# Fitting an antibody to a charged face of GTP cyclohydrolase

How does a binder grip a surface where charged groups lie beside small nonpolar patches? Covering a charge costs it some of its surrounding water, so it usually needs a polar partner, while nonpolar patches call for side chains of matching shape. This site on GTP cyclohydrolase from Oxalobacteraceae poses both problems to an antibody Fv. All structures and binding changes described here are a computer model's assessment of predicted interfaces, and none is measured.

Target sequence: MFIISFTYTKSASEIDPLLTAHRQYLQEHFASGSFVMSGRKVPRNGGIILVDAMERADVEAIMQEDPYFIGDVATYEITEFVPSMTAEILSSFQPVKQN

Starting design: VH: QVQLVETGGGLVQPGGSLRLSCEASEINKRIQTETWVRQAPGKGLEWVSLIQSFGSKYLSDSLKGRFTVSRDNSKNTMNLEMNSLRAGDTAVYYCARDLYLGFDTTSVWGQGTTVTVSS VL: AIQLTQSPSSLSASVGDRVTITCQATHDNFPERNWYQQKPGKAPKLLIYDIDALATGVPSRFSGSGFGTTFTFTISSLQPEDIATYFCHQDDDDSEIFGPGTKVEIK

Folding the sequences together gives this model.
């Protein structure tokens, strides 16, 4: 699984006009099942997206569709991790045991 | 749908204490925030406190030290402990839940409970 | 300390009129910006969240816009059931704040 972390590099006056397009981008990838969760950082200087994908290259392609990326209003980092432990509500993301 | 009911309001003397509870009709895993908001007679809305989905608690700066907020997951309730009450705390107290974004985004509010601080 | 102002504080308009309310913030740290409706004796109701998104079940005559420290709320065609007080609202990381409210009445 992957975490996309983006950090704003522009003012709210430059970011806010892109908000509607960014929200639509998130909705598209939530509907496809690629995005599992998203949220704003604390403090509010960017956002986090949890991505269910097999390949880093696919995540990079999805990230580059973001209107915030296209508009050059944020910097992006991608972290890959392997879910080894989860809370019960997230058990579908647990590693499959070998029989 | 989730329904919220505030309880614990009443008449209290200055310097007194009250405990308000916000009871939800369902256990809901889609809660983004839980919030207390108050409204004095004829006045606007004033934020009191919130609890974030993962348990961080925040209170209005003017109420820190007198009020505390907590959640009792066994009863599916949010509680507001009010101490050293003053006449200025007289208000209707609402609880609210902000639900997760996704396919359905809304905020659910209770009916309010009235707190009157008077000698 | 973050503060919200609203203009106008009250207005009176005819059925079918376009109504616009403006909210001004003193600080811009990328907060969530929302609009609430409160009818007399009732709890507040969320109409607009995150500047311009309609909450579930809210009629399309309600809309929001804005960027930076200024955001606006519009009723495209005022209806009798829209008599209420409207509050702008800001949700920060660790706090919330409401504007003073705008009372909307029918002429």
């Amino acid at each position: 699984m992957f975490i996309i972390s983006f950090t704003y590099t522009k003012s709210a006056s430059e970011i806010d006009p892109l908000l509607t397009a960014h929200r639509q981008y998130l909705q598209e990838h939530f509907a496809s099942g690629s995005f599992v969760m998203s949220g704003r950082k604390v403090p509010r200087n960017g956002g986090i997206i949890l991505v269910d994908a097999m390949e880093r290259a696919d995540v990079e392609a999805i990230m580059q569709e973001d209107p915030y990326f296209i508009g050059d209003v944020a910097t992006y980092e991608i972290t890959e991790f392997v879910p080894s432990m989860t809370a019960e509500i997230l058990s579908s993301f647990q590693p499959v045991k070998q029989n | 749908q989730v329904q919220l009911v505030e309880t614990g309001g009443g008449l209290v003397q200055p310097g007194g204490s009250l405990r308000l509870s916000c009871e939800a009709s369902e256990i809901n895993k889609r809660i983004q925030t839980e919030t207390w908001v108050r409204q004095a007679p004829g006045k606007g809305l004033e934020w009191v406190s919130l609890i974030q989905s993962f348990g961080s608690k925040y209170l209005s700066d003017s109420l820190k030290g007198r009020f505390t907020v907590s959640r009792d997951n066994s009863k599916n309730t949010m509680n507001l402990e009010m101490n050293s009450l003053r006449a200025g705390d007289t208000a209707v107290y609402y609880c609210a839940r902000d639900l997760y974004l996704g396919f359905d985004t809304t905020s659910v509010w209770g009916q309010g409970t009235t707190v009157t601080v008077s000698s | 300390a973050i503060q919200l102002t609203q203009s106008p504080s009250s207005l009176s308009a005819s059925v079918g009129d376009r109504v616009t309310i403006t909210c001004q913030a003193t600080h811009d740290n990328f907060p969530e910006r929302n609009w609430y409706q409160q009818k007399p004796g009732k709890a507040p109701k969320l109409l607009i969240y995150d500047i311009d998104a309609l909450a579930t079940g809210v009629p399309s005559r309600f809309s929001g816009s804005g960027f930076g420290t200024t955001f606006t709320f519009t009723i495209s065609s005022l209806q009798p059931e829209d008599i209420a007080t409207y509050f702008c609202h800001q949700d920060d990381d660790d706090s919330e704040i409401f504007g003073p409210g705008t009372k909307v009445e029918i002429k």

Numbering runs sequentially along each chain and follows no antibody convention. Binder residues are marked VH or VL. Each candidate is made from the current lead, initially the starting design, and compared with it.

The site includes a helical stretch bearing the target's Ala12, Ile15, Asp16, Leu19 and Arg23, along with Tyr8 and Arg40 on strands and Val42 and Arg44 in a loop.

## The VL loops and the helical face

Q: What does VL F30E, in CDR-L1, do to predicted binding?

A: Predicted binding is weaker, and the edit is dropped. VL Phe30 lies against the target's Tyr8, Ser11, Ala12 and Ile15, whereas the glutamate version cannot be placed on the target with confidence. This largely nonpolar patch probably suits an aromatic ring better than a carboxylate that needs water or a charged partner.

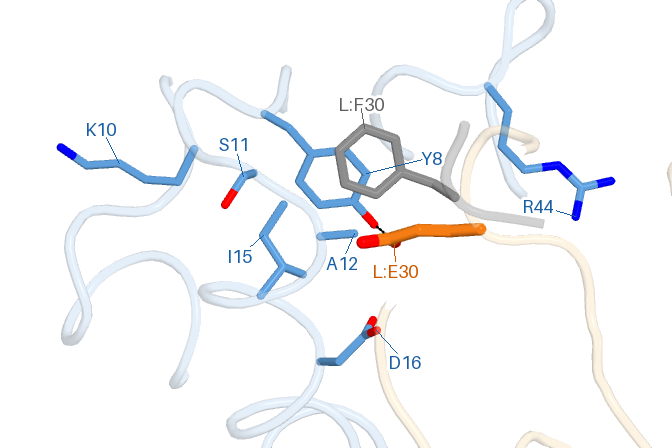
VL F30E is shown near the target's Tyr8, Ser11, Ala12 and Ile15, with the old side chain gray, the new one orange and target residues blue. Throughout, dashed lines are the polar contacts of just the one model drawn; a bond that most other predictions lack is treated as absent in the text.

Q: How does VL I51N, in CDR-L2, fare?

A: It underperforms in silico, so isoleucine stays. VL Ile51 rests against the target's Asp16 and Leu19, and with asparagine the model finds no reliable binding arrangement. A polar amide seems a poor substitute for a branched hydrocarbon against this part of the helix.

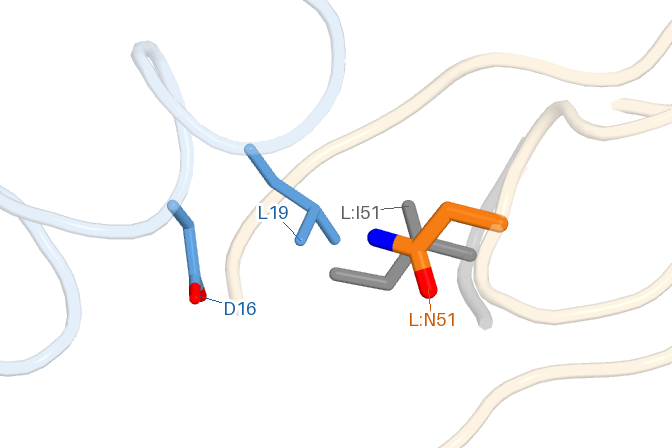
VL I51N is shown with the target's Asp16 and Leu19.

## CDR-L3 and the target's Arg44

Q: What follows from VL D91N?

A: Computed binding is about the same, and the starting design remains the current lead. VL Asp91 hydrogen bonds to the target's Arg44 through its backbone, while asparagine only grazes that residue. Asparagine keeps roughly the shape of aspartate, which suggests that neither the charge nor this hydrogen bond is essential here.

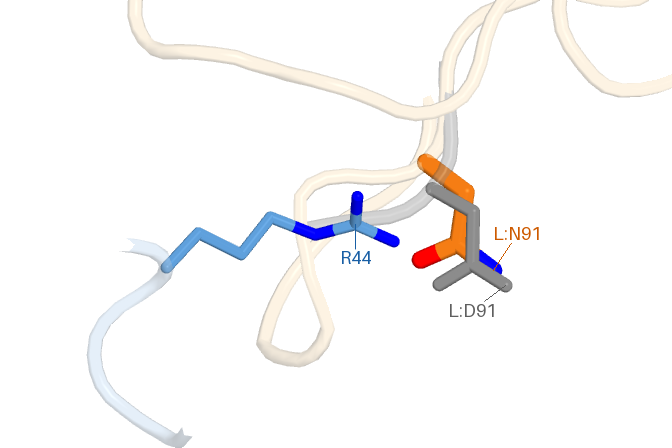
VL D91N is shown with the target's Arg44.

Q: And VL D92F, one position along?

A: This candidate outperforms the starting design in silico and becomes the current lead. Both side chains make only glancing contact with the target's Arg44, so the visible changes lie elsewhere. VL Phe30 now packs against Arg44 and VL Arg33 forms a salt bridge with the target's Asp16, while the backbone hydrogen bond from VL Asp91 disappears. Replacing one aspartate in a run of four may let the neighbouring loops settle differently.

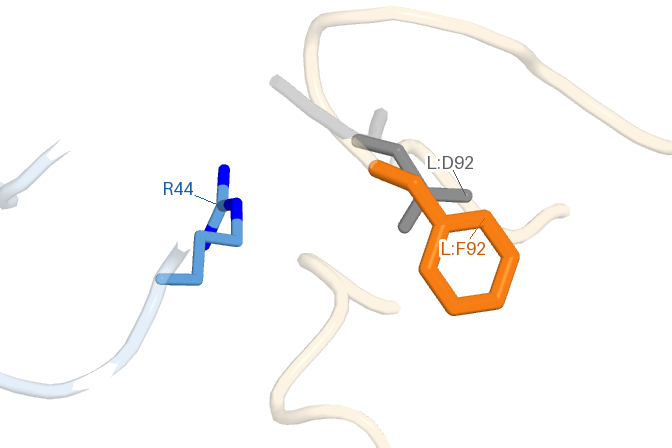
VL D92F is shown with the target's Arg44.

## CDR-L2 and the target's Arg23

Q: What is the effect of VL A53L?

A: Computed binding goes up, and the edit is carried forward alongside D92F. In the current lead, VL Ala53 hardly reaches the target's Arg23, but leucine packs against it. Arginine has a hydrocarbon stem beneath its charged tip, and a medium-sized aliphatic side chain plausibly fits there. The gain comes even though VL Ile51 loses its packing on the target's Leu19 and VL Asp52 its hydrogen bond to the target's Thr20.

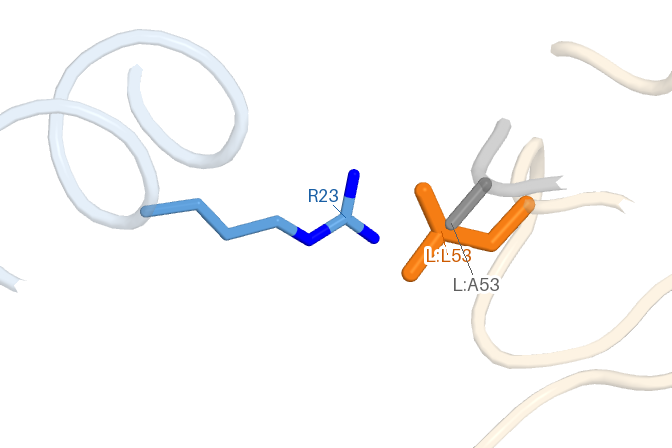
VL A53L is shown with the target's Arg23.

Q: What happens with VL D50L in the same loop?

A: Predicted binding is far weaker, and the edit is discarded. VL Asp50 holds the target's Arg23 with both a salt bridge and a backbone hydrogen bond. With leucine, no dependable model of the complex emerges. The likely lesson is that positions around one arginine have different jobs: VL position 53 can supply packing, while position 50 supplies a countercharge.

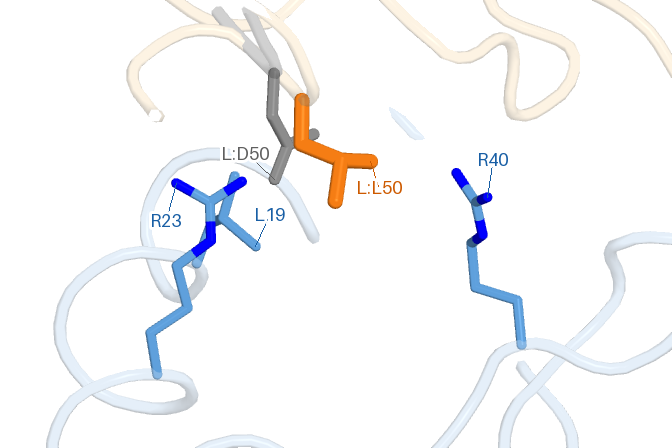
VL D50L is shown with the target's Leu19, Arg23 and Arg40.

## CDR-L1 at the rim

Q: How does VL N29T compare with the current lead?

A: Predicted binding is stronger, so threonine joins the current lead. VL Asn29 brushes the target's Arg44, and threonine brushes the target's Ala12 instead. Meanwhile VL Asp28 stops packing on Ala12, and Arg44 loses both its packing with VL Phe30 and a salt bridge with VL Glu32. These contacts do not explain the gain, though a β-branched residue might favor a useful loop shape.

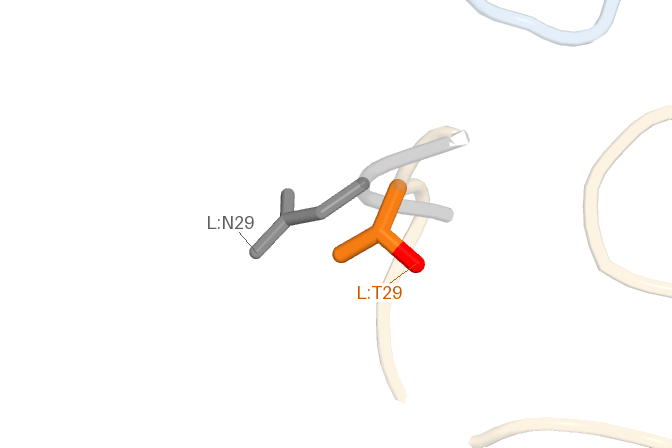
VL N29T is shown, with no target residue close enough to be drawn.

## The VH loops

Q: Does VH Q32L, in CDR-H1, change the prediction?

A: Computed binding holds roughly level, and the edit is not kept. VH Gln32 makes only marginal contact with the target's Arg40, and leucine makes no consistent contact at all. The glutamine's amide apparently contributes little.

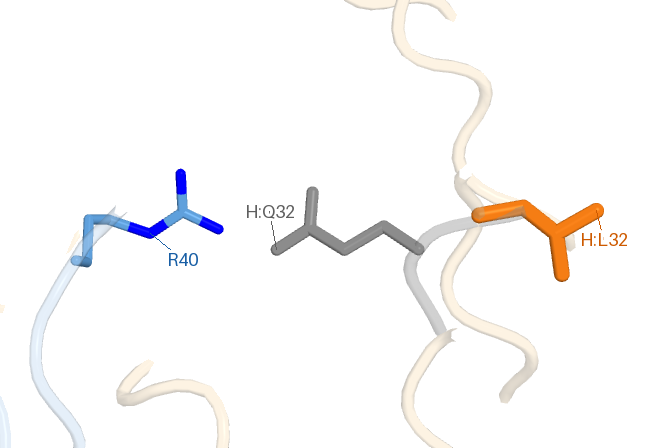
VH Q32L is shown with the target's Arg40.

Q: What about VH F54Y, in CDR-H2?

A: The candidate performs about as well as the current lead in silico and does not replace it. VH Phe54 has no stable contact with the target, and tyrosine just reaches the target's Val42. The added hydroxyl seems to find no useful partner.

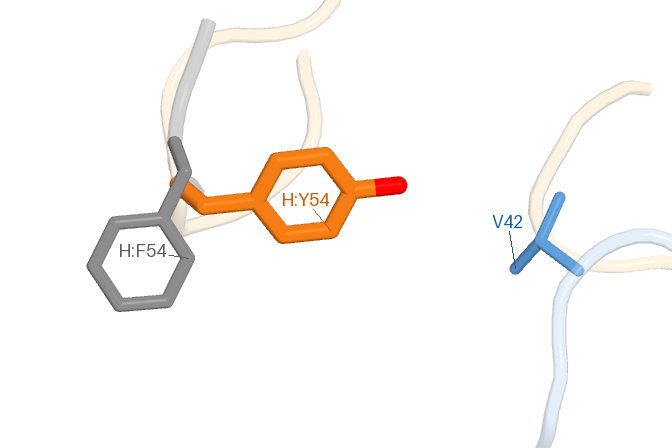
VH F54Y is shown with the target's Val42.

Q: Where does VH Y58H leave the design?

A: Predicted binding is essentially unchanged, and tyrosine stays. VH Tyr58 skims the target's Val42, a contact that the smaller histidine does not maintain. All three VH positions tested appear peripheral, at least for these substitutions.

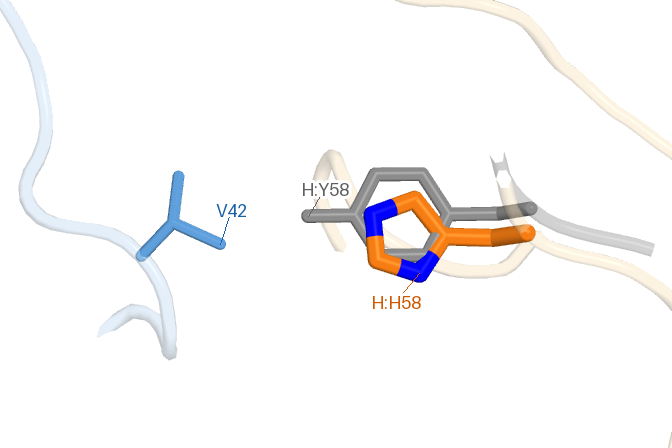
VH Y58H is shown with the target's Val42.

## CDR-L1 and the target's Ala12 and Asp16

Q: What does VL R33K do?

A: Computed binding goes down sharply, and the edit is rejected. VL Arg33 forms a salt bridge with the target's Asp16, but the lysine version yields no trustworthy placement. Positive charge alone is apparently not enough. Arginine reaches farther, and its flat guanidinium group can donate hydrogen bonds to both oxygens of a carboxylate.

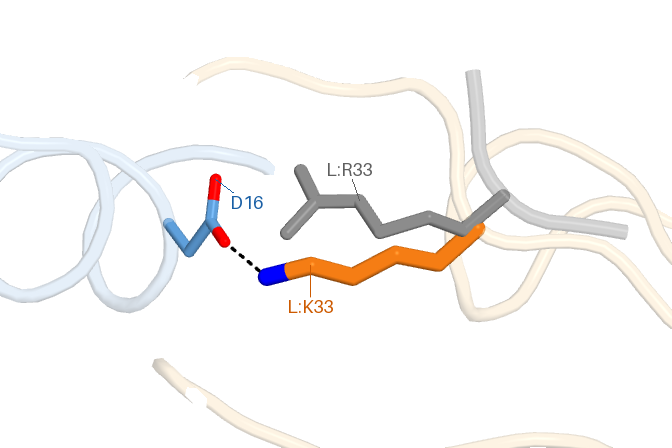
VL R33K is shown with the target's Asp16.

Q: And VL R33S at the same position?

A: It underperforms the current lead in silico, so arginine remains. Serine loses the salt bridge to the target's Asp16 and has no lasting target contact, although VL Asp93 gains packing on the target's Arg44. Both replacements point to a preference for arginine. The contacts do not show why serine costs less than lysine, which keeps the charge.

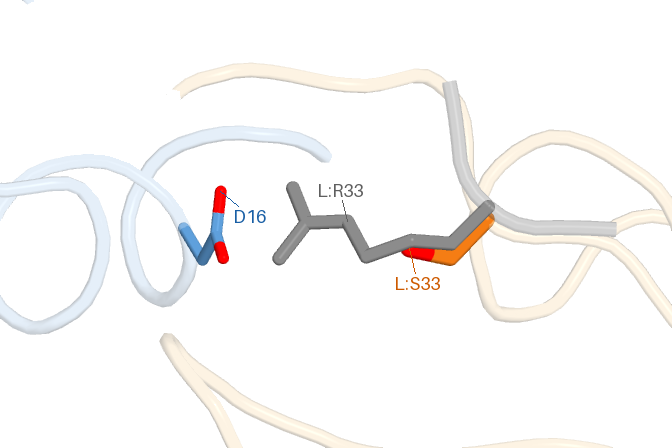
VL R33S is shown with the target's Asp16.

Q: What comes of VL T29E?

A: Predicted binding is weaker, and threonine is retained. Either residue only grazes the target's Ala12, and the new packing of VL Asp93 on the target's Arg44 does not account for a decline. Glutamate may add unwelcome charge to an already acidic loop. Since threonine also outperforms asparagine, its effect on loop shape is another possibility.

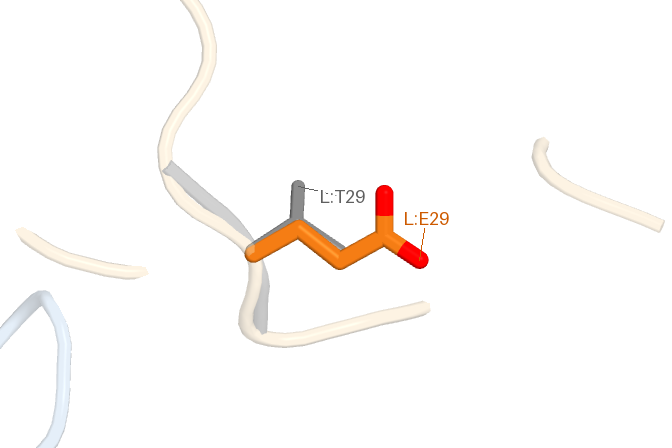
VL T29E is shown, with no target residue near enough to appear.

## CDR-L2, CDR-L3 and their neighbours

Q: How does the design respond to VL I51P?

A: Computed binding goes down, and the edit is set aside. In the current lead, VL Ile51 packs against the target's Asp16, whereas proline makes only faint contact with the target's Leu19 and Arg23. The framework residue VL Phe67 also loses its packing on Asp16. Taken with the asparagine result, this suggests that the position needs isoleucine's reach and shape as well as its nonpolar character.

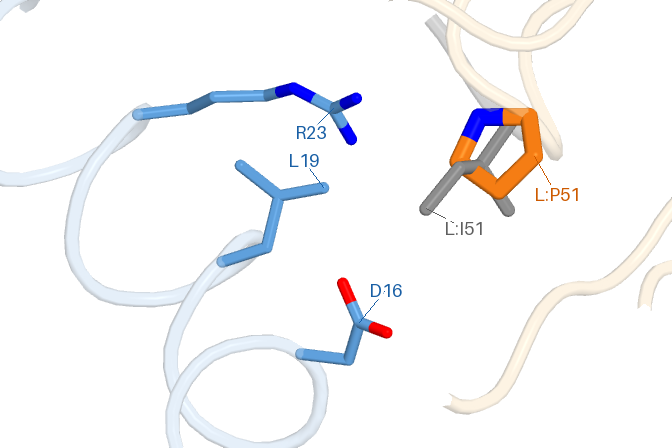
VL I51P is shown with the target's Asp16, Leu19 and Arg23.

Q: What is the result of VL D91S?

A: The candidate underperforms by a wide margin in silico, so aspartate stays. VL Asp91 has only slight contact with the target's Arg44, and serine has no steady contact, yet the interface rearranges. Arg44 trades its salt bridge with VL Asp93 for one with VL Asp50, and VL Ile51 shifts from the target's Asp16 to Leu19. Asparagine is tolerated here, albeit in the starting design, so a side chain of aspartate's size and shape may help organize the loop.

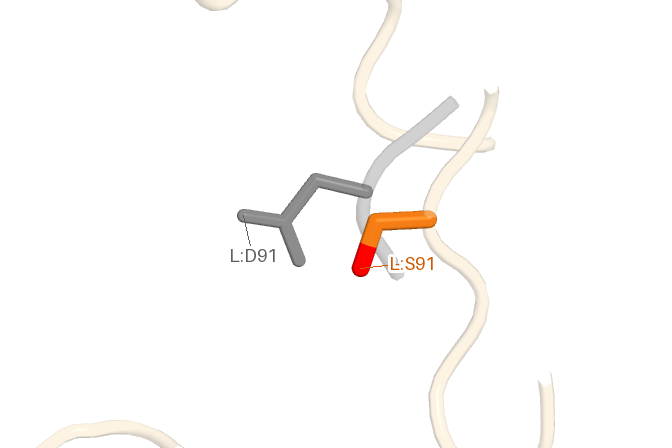
VL D91S is shown, with no target residue within drawing range.

Q: How does VL L53Y fare?

A: Predicted binding is much weaker, and leucine is kept. Like leucine, tyrosine packs on the target's Arg23, and it adds a hydrogen bond to it. VL Glu32 also gains a salt bridge with the target's Arg44, while VL Ile51 loses its packing on the target's Asp16. The larger ring may push CDR-L2 out of position, though the contacts alone do not explain so large a drop. Extra polar contacts do not guarantee a better prediction.

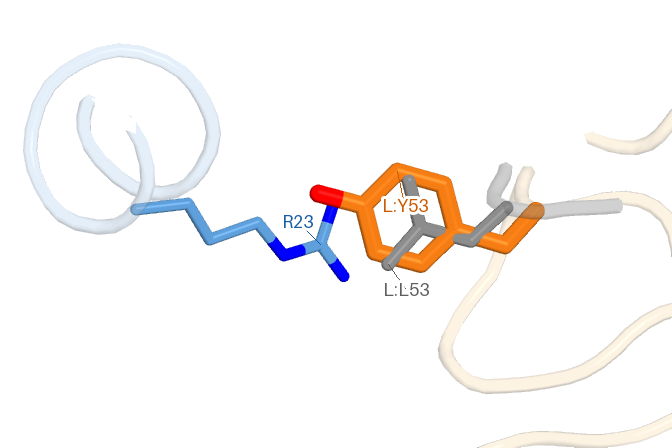
VL L53Y is shown with the target's Arg23.

Q: What does VL F92Y change?

A: Computed binding stays about where it is, and phenylalanine remains. Both rings sit at the very edge of contact with the target's Arg44. The hydroxyl appears to matter little, consistent with a position that prefers an aromatic residue to aspartate for indirect reasons.

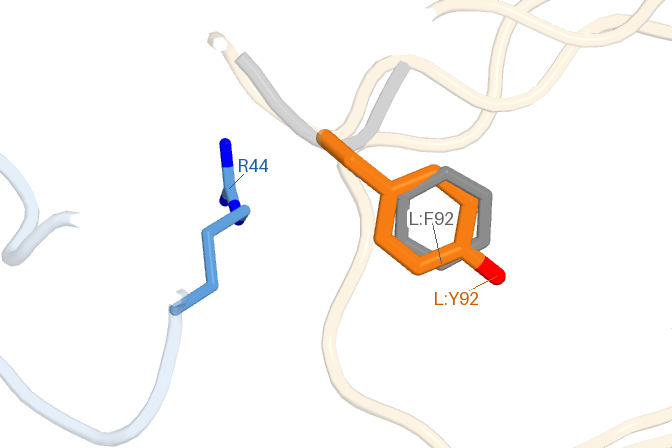
VL F92Y is shown with the target's Arg44.

Q: What happens with VL D93W?

A: Computed binding goes down steeply, and the edit is not adopted. VL Asp93 forms salt bridges with the target's Arg40 and Arg44, which tryptophan exchanges for packing on the target's Val42. VL Phe30 also loses a backbone hydrogen bond to Arg44. VL Glu32 and VL Asp50 pick up salt bridges to Arg40, and VL Asp52 regains its hydrogen bond to the target's Thr20, but these do not compensate. A carboxylate placed to serve both arginines seems hard to replace.

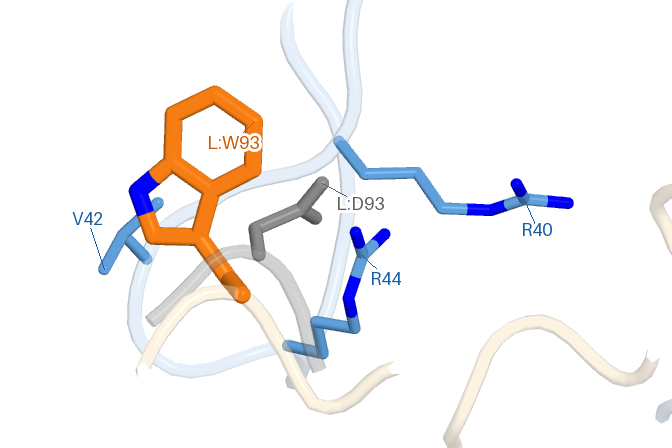
VL D93W is shown with the target's Arg40, Val42 and Arg44.

## The assembled interface

The best design overall carries VL N29T, A53L and D92F, with VH unchanged. Its predicted binding is far stronger than that of the starting design, and the modelled interface is of moderate confidence.

Final design: VH: QVQLVETGGGLVQPGGSLRLSCEASEINKRIQTETWVRQAPGKGLEWVSLIQSFGSKYLSDSLKGRFTVSRDNSKNTMNLEMNSLRAGDTAVYYCARDLYLGFDTTSVWGQGTTVTVSS VL: AIQLTQSPSSLSASVGDRVTITCQATHDTFPERNWYQQKPGKAPKLLIYDIDLLATGVPSRFSGSGFGTTFTFTISSLQPEDIATYFCHQDFDDSEIFGPGTKVEIK

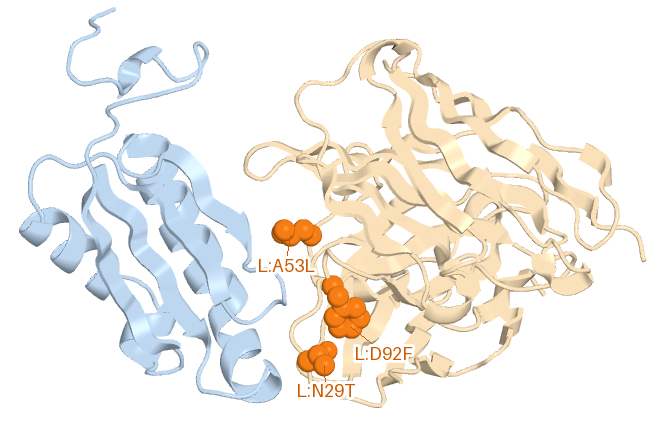
The whole final complex is shown with the target pale blue, the binder pale orange and the side chains that differ from the start as orange spheres.

## What this target wants from a binder

The predictions favor an interface carried mainly by VL, with specific partners for the target's charges. They favor aspartate at VL position 50 for the target's Arg23, aspartate at VL 93 for its Arg40 and Arg44, and arginine at VL 33 for its Asp16.

For packing, they favor VL Phe30 on the target's Tyr8, Ser11, Ala12 and Ile15, VL Ile51 against its Asp16, and VL Leu53 against its Arg23. Positions with little direct contact matter too: the preferred residues are threonine at VL 29, phenylalanine or tyrosine at VL 92, and aspartate or possibly asparagine at VL 91.

Other modelled contacts remain untested by edits. These include VL Asp52 with the target's Arg23, VL Phe67 and Gly68 with its Asp16, and VH Phe103 with its Gln27 and Phe30.

The predictions argue against trading the key carboxylates for hydrophobic bulk, treating lysine as equivalent to arginine, or putting glutamate at VL 29 or 30. They also disfavor asparagine or proline at VL 51, tyrosine at VL 53 and serine at VL 91. On this surface they favor well-placed charges supported by nonpolar side chains of the right size.